Biochemist: The site centres on a target leucine that offers a binder both its greasy side chain and its strand backbone. The target is an antibiotic biosynthesis monooxygenase family protein from Neisseriaceae, and the binder is a nanobody.

The target sequence is: MQPVKIVAAIVIKPEYGQELFDVFQRLVLASRQEAGNLRYDLHQDIENPDRVVFFEIWRSQAAVDAHATTVHFQDFLKAIEGKTESLEIIQMHDISDNAIQ

The starting nanobody is: QVQLVESGGGMVQPGGSLRLSCAASGFTSGYLLDSWVRRAPGKGPEWVSVIILDGDSTSYADSVEGRFTISRDNAKNTLYLQMNSLKPEDTALYYCARSSVSDGSFRIYWGQGTQVTVSS

Folding the sequences together gives this model.
């Protein structure tokens, strides 16, 4: 199985910042407990405190799909509805090792 | 104008089957997933099944795996939930939901629900 890396960037509406920060931390903690999760880290943009970025590593696409079906992910989606300015999700494979030879 | 409309609920005996439908309209393409969520009497919402729209990957709650099948017919823009071997604990109001990004904005669209009742 090939690992999948994800960058998920969210710009939150400023009036929900503290509320959503708690939501994001709960998502991080719960997601790290999933058997297929290798990394789940939350970052705040240095120049825009309303922008956060999740960096995730999953064992496989099946692990990513399982994550999307968890109660904690569904709770996260419900909690952020209507409270974000933007959301962008990029699923990636690491191709660094394929660049040699 | 986006809309999700469920149908196909009803009364059925234990061991029976039902097929729920969710007709979607007004959606543009994007990074989407569709799901079925149920709410049993006196309980909070429980996700049931998810289908990832950027492929045919599906997942199910443990309580329904092996009995329920989520599918989608893109020509009809319709999501389905085939429910087999139904049990009284499957009695609930069933909603379809679509998670969508439009112009960078994330929203979850919900149907109004269709009732499934499993009783002898």
């Amino acid at each position: 199985m090939q690992p999948v890396k994800i960058v998920a960037a969210i710009v939150i509406k400023p009036e929900y910042g503290q509320e959503l920060f708690d939501v994001f931390q709960r998502l991080v903690l719960a997601s790290r407990q999933e058997a297929g999760n290798l990394r789940y880290d939350l970052h705040q943009d240095i120049e825009n405190p309303d922008r956060v970025v999740f960096f995730e590593i999953w064992r496989s696409q099946a692990a990513v799909d399982a994550h999307a079906t968890t109660v904690h992910f569904q709770d996260f989606l419900k909690a952020i509805e209507g409270k974000t300015e933007s959301l962008e999700i990029i699923q990636m494979h690491d191709i660094s090792d394929n660049a040699i030879q | 104008q986006v809309q999700l409309v469920e149908s196909g609920g009803g009364m059925v005996q234990p061991g029976g089957s039902l097929r729920l439908s969710c007709a979607a309209s007004g959606f543009t393409s994007g990074y989407l997933l569709d799901s079925w969520v149920r709410r049993a009497p006196g309980k909070g919402p429980e996700w049931v099944s998810v289908i990832i729209l950027d492929g045919d990957s599906t997942s199910y709650a443990d309580s329904v795996e092996g009995r329920f099948t989520i599918s989608r017919d893109n020509a009809k823009n319709t999501l389905y939930l085939q429910m087999n071997s139904l049990k009284p604990e499957d009695t609930a109001l069933y909603y379809c939901a679509r998670s969508s990004v439009s112009d960078g904005s994330f929203r979850i669209y919900w149907g109004q629900g269709t009732q499934v009742t499993v009783s002898s």

How do they meet?

Structural biologist: Every structure and binding outcome here is predicted by computation, not measured. Numbering runs sequentially along each chain, without an antibody scheme.

That leucine is Leu87. In the binder's CDR3, Gly104 makes a backbone-to-backbone hydrogen bond with it, Val101 rests against it, and Phe106 touches it along with target Leu77 and Ile80. Binder Ile108 lies against target Glu81. In CDR2, Val50 and Ser59 meet the target's helical Thr69, while Ile52 covers its Asp65 and Ala68. Framework Trp47 leans on target Gln74.

Biochemist: With that nanobody as the parent sequence, what do I52T and F106W do together?

Structural biologist: They are predicted to impair binding. The variant cannot be placed reliably, so its contacts are unknown. Threonine offers less nonpolar surface to target Ala68, and tryptophan may crowd the patch around target Leu77, but either edit could be responsible.

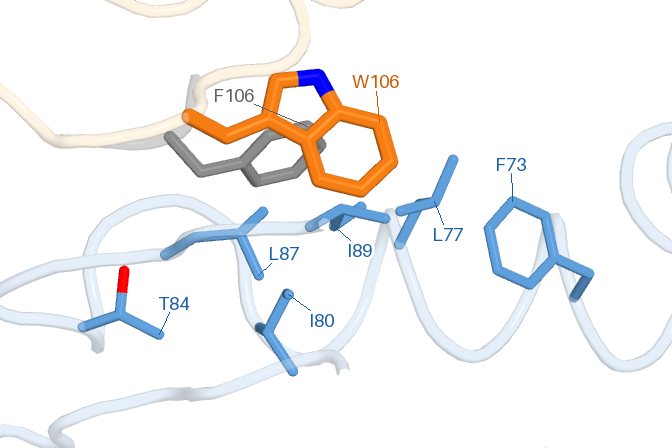
F106W laid onto the parent's pose near target Leu77, Ile80 and Leu87, with the old side chain gray, the new one orange and target residues blue. Dashes in these pictures mark polar contacts in a single prediction; the text counts only contacts that most of the models share.

Biochemist: What about S35H, V50Y, G104T and I108K?

Structural biologist: Predicted affinity is lower, and the binding geometry is uncertain. Ser35 in CDR1 has no stable target contact in the parent, while the other three positions touch target Thr69, Leu87 and Glu81. Lysine near a glutamate looks attractive, but any benefit may be outweighed, perhaps by the bulk of Tyr50.

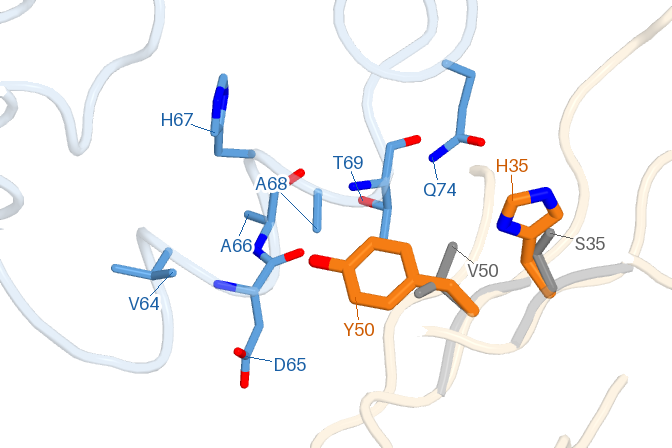
V50Y and S35H overlaid on the parent's pose, with target Ala68, Thr69 and Gln74.

Biochemist: And F106L alone?

Structural biologist: Predicted affinity is about the same, and the parent sequence keeps Phe106. Leucine might replace the ring as a hydrophobic partner for target Leu77, Ile80 and Leu87, though there is no dependable pose to confirm that.

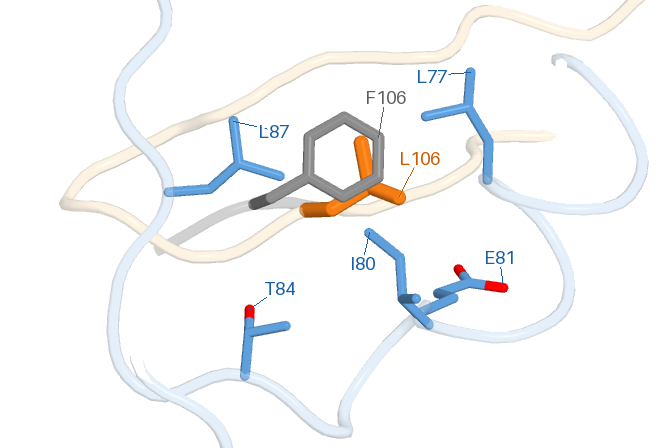
F106L beside target Leu77, Ile80 and Leu87.

Biochemist: How does I52D fare?

Structural biologist: It is predicted to impair binding. Isoleucine lies against target Asp65 and Ala68, and the aspartate's placement is unresolved. I infer that losing nonpolar surface and bringing two negative charges together is unfavorable.

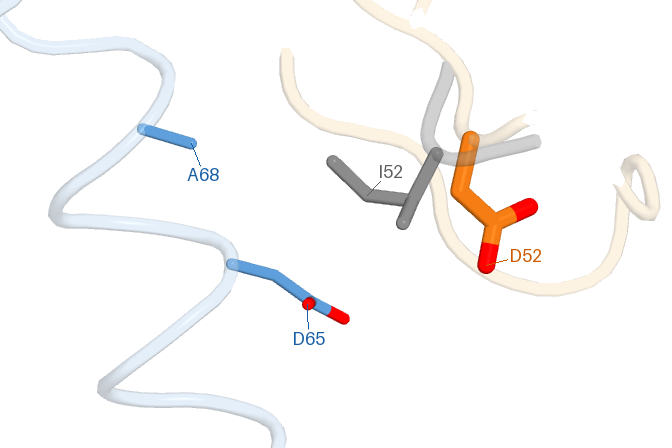
I52D superimposed on the parent's pose, next to target Asp65 and Ala68.

Biochemist: What does V101I do?

Structural biologist: This edit is predicted to improve binding, and it enters the parent sequence. Valine touches target Leu87, whereas isoleucine also reaches Ile89. Side chains two apart on a strand point the same way, so one extra carbon plausibly lets this CDR3 residue cover both.

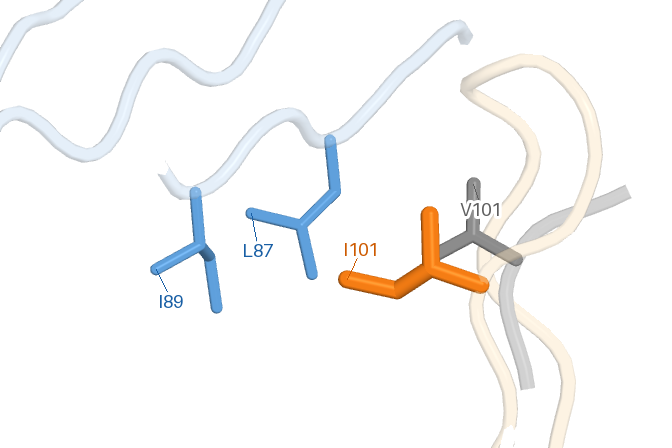
V101I with target Leu87 and Ile89.

Biochemist: Suppose we add I52Q, S57L, S99V and I108Y.

Structural biologist: Predicted affinity is far lower. In the parent, Ile52 and Ser57 meet target Asp65, Ser99 in CDR3 grazes target Leu77, and Ile108 meets target Glu81. With no trustworthy arrangement for the variant, crowding and the added polarity at 52 are only candidate explanations.

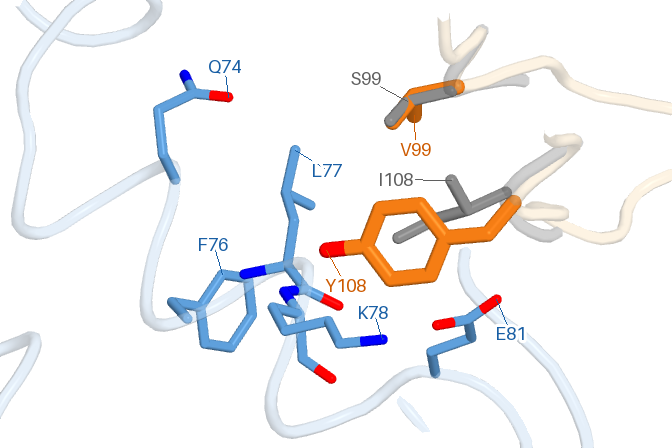
I108Y and S99V laid onto the parent's pose, near target Leu77, Lys78 and Glu81.

Biochemist: What happens with V50L and G104R?

Structural biologist: The pair is predicted to impair binding severely. Val50 sits against target Thr69 and Gln74, and Gly104 pairs with the backbone of target Leu87. Both edits add bulk where the chains already meet, but the new complex is too uncertain to show whether either is obstructive.

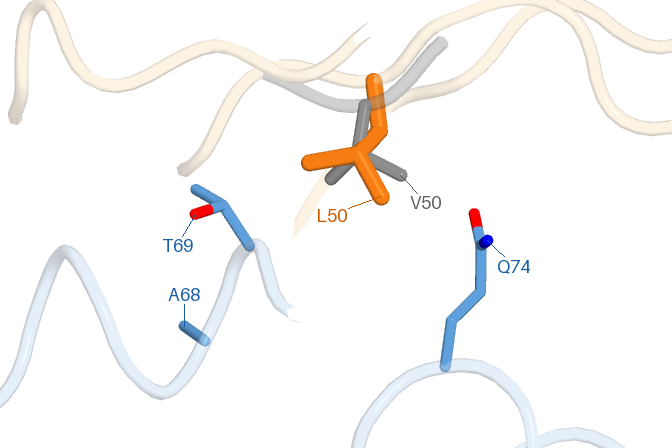
V50L beside target Ala68, Thr69 and Gln74.

Biochemist: And D54S with S105K?

Structural biologist: Predicted affinity is higher, so both carry forward. Neither old residue has a persistent target contact. Now Ser54 in CDR2 brushes target Asp65, and Lys105 in CDR3 hydrogen-bonds to the backbone of target Glu85. Binder Ser57 also gains a hydrogen bond to the Asp65 backbone. Removing a negative charge and adding a positive one probably suits this acidic surface, though the two contributions cannot be separated.

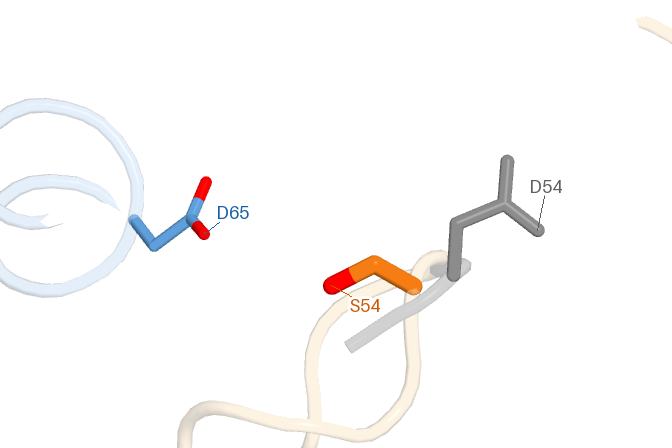
D54S next to target Asp65.

Biochemist: What comes of I52V, D56N, S59H and G104L?

Structural biologist: Together they are predicted to improve binding, and all four join the parent sequence. Val52 still rests on target Asp65, which Asn56 now lightly touches where Asp56 had no steady partner. His59 gives up serine's hydrogen bond to the target Thr69 backbone but lies against both Thr69 and Val71. Leu104 keeps the backbone pairing with target Leu87 and adds contact with Glu88.

Elsewhere, binder Leu32 meets target Leu77, Ser54 hydrogen-bonds to target Asp65, and the Ile108 backbone bonds to target Glu81. Broader packing and one fewer acid may both help, but no single edit can take the credit.

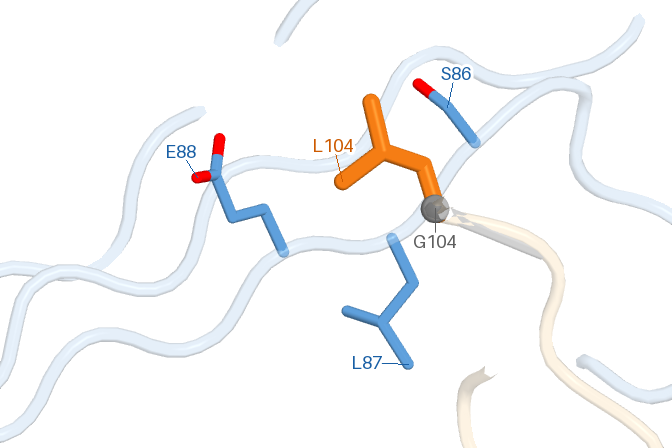
G104L alongside target Ser86, Leu87 and Glu88.

Biochemist: How about S54N, S57I, H59S and S102Y?

Structural biologist: Predicted affinity is much lower. Asn54 loses the hydrogen bond to target Asp65. Ile57 touches target Asp65 and Ala66, but lacks serine's bonds to the Asp65 backbone and Thr69. Ser59 regains its bond to the Thr69 backbone while leaving target Val71, and binder Leu32 loses target Leu77. Position 102 in CDR3 makes no lasting contact either way. The lost CDR2 hydrogen bonds are a plausible cause.

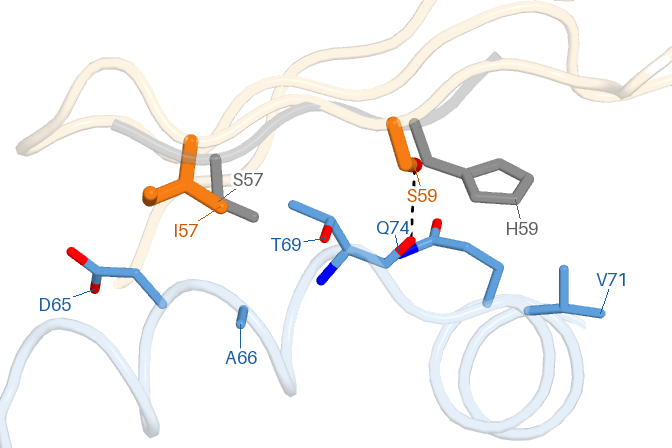
S57I and H59S with target Asp65, Ala66, Thr69 and Val71.

Biochemist: What is the effect of K105H?

Structural biologist: It is predicted to impair binding. Both residues hydrogen-bond to the backbone of target Glu85, so the contacts do not explain the difference. Histidine is mostly neutral, and lysine's charge may better suit the acidic neighborhood.

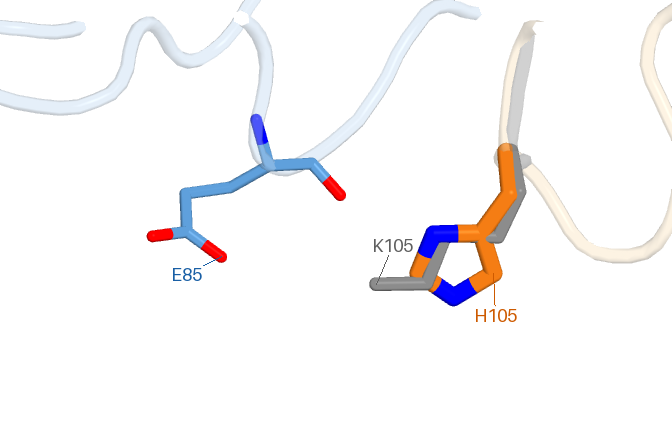
K105H beside target Glu85.

Biochemist: And R107K?

Structural biologist: Predicted affinity is essentially unchanged, so Arg107 stays. Either side chain at this CDR3 position only skims target Glu81, and the positive charge is preserved.

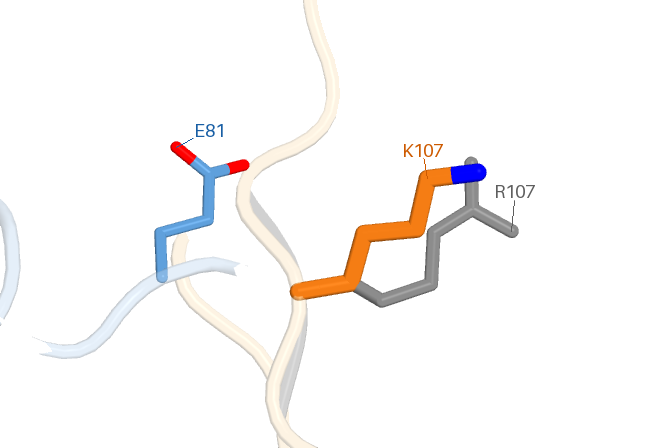
R107K near target Glu81.

Biochemist: What do I51P and S99R give?

Structural biologist: They are predicted to impair binding greatly. Ile51 and Ser99 make only glancing contact with target Thr69 and Leu77, respectively, and the variant has no reliable placement. Proline could distort the backbone at the start of CDR2, or arginine could be too large for the base of CDR3.

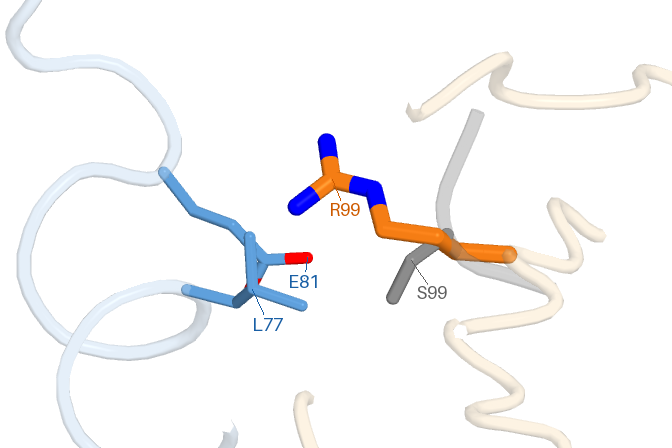
S99R with target Leu77 and Glu81.

Biochemist: Consider V50T, V52Y, H59R and I108R.

Structural biologist: Predicted affinity is far lower for that variant. It changes the CDR2 residues lying on target Asp65, Thr69, Val71 and Gln74, plus a partner of target Glu81. Its own contacts are unresolved, but it suggests that simply adding positive charge is not enough, even on an acidic target.

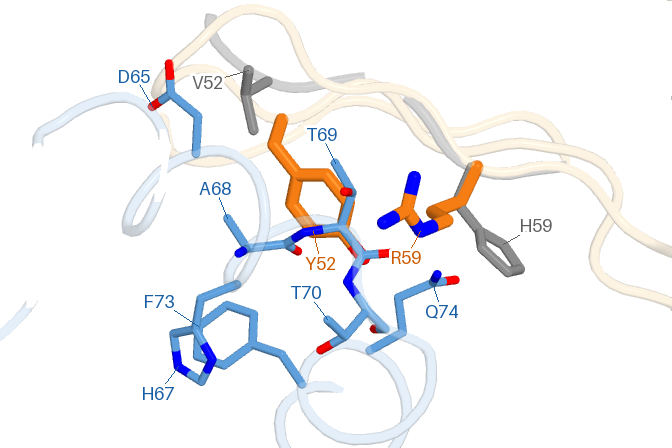
H59R and V52Y overlaid on the parent's pose, near target Asp65, Ala68, Thr69 and Gln74.

Biochemist: What about L53S, S57R, H59S and L104N?

Structural biologist: These are predicted to impair binding sharply. Arg57 lies along target Asp65, Ala66 and Thr69 without serine's hydrogen bonds. Ser59 again trades target Val71 for a bond to the Thr69 backbone. Asn104 keeps the pairing with target Leu87 but loses Glu88, and position 53 has no consistent contact before or after. This is another setback involving both Ser57 and His59, which hints that at least one matters.

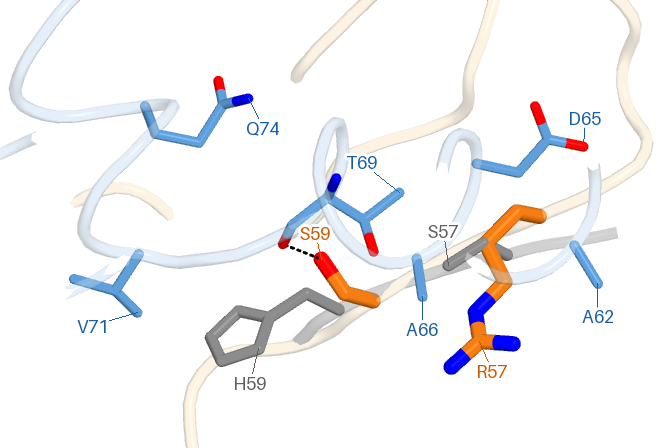
S57R and H59S beside target Asp65, Ala66, Thr69 and Val71.

Biochemist: And V50H by itself?

Structural biologist: Predicted affinity is much lower, and here the loss belongs to one edit. Valine fits against target Thr69 and Gln74, while histidine yields no convincing pose. The variants carrying tyrosine, leucine or threonine here also lose ground, albeit alongside other edits, so I infer a preference for a small, nonpolar side chain.

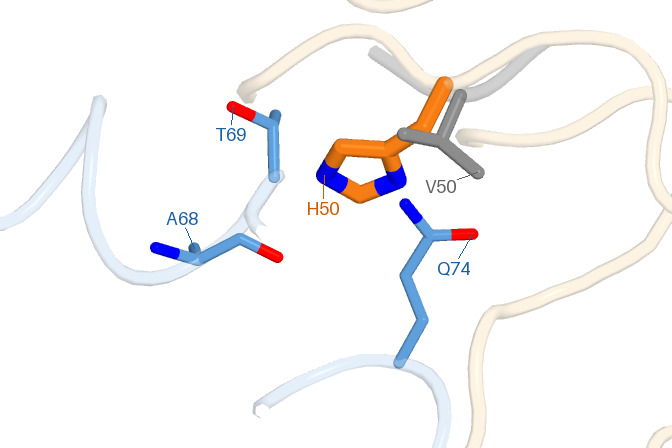
V50H laid onto the parent's pose, with target Ala68, Thr69 and Gln74.

Biochemist: Which design comes out best overall?

Structural biologist: The one carrying I52V, D54S, D56N, S59H, V101I, G104L and S105K. Its predicted affinity is far higher than the starting nanobody's, and its interface is modelled with confidence.

Its sequence is: QVQLVESGGGMVQPGGSLRLSCAASGFTSGYLLDSWVRRAPGKGPEWVSVIVLSGNSTHYADSVEGRFTISRDNAKNTLYLQMNSLKPEDTALYYCARSSISDLKFRIYWGQGTQVTVSS

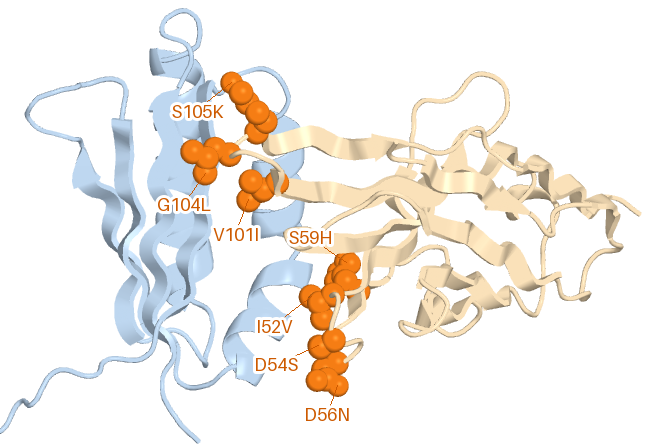
The whole final complex, with the target pale blue, the binder pale orange and side chains that differ from the start as orange spheres.

Biochemist: So what does this target want from a binder?

Structural biologist: The predictions favor hydrophobic cover for target Leu77, Ile80, Leu87 and Ile89, supplied by binder Ile101 and Phe106 with Leu32 and Leu33 from CDR1. Isoleucine is preferred to valine at 101, and leucine appears tolerable at 106. Along the target strand, they favor backbone pairing from Leu104 to Leu87, and lysine over histidine at binder position 105. Binder Ile108 holds target Glu81, and framework Trp47 rests on target Lys78.

Against the target's helical surface, they favor compact nonpolar residues at binder positions 50 and 52, small hydrogen-bonding serines at 54 and 57, and His59 reaching target Val71, although much of that evidence comes from combined edits. They argue against acidic residues near target Asp65 and against a larger or more polar residue at binder position 50. More tentatively, they disfavor replacing Ser57 or Ser99 with anything bulkier.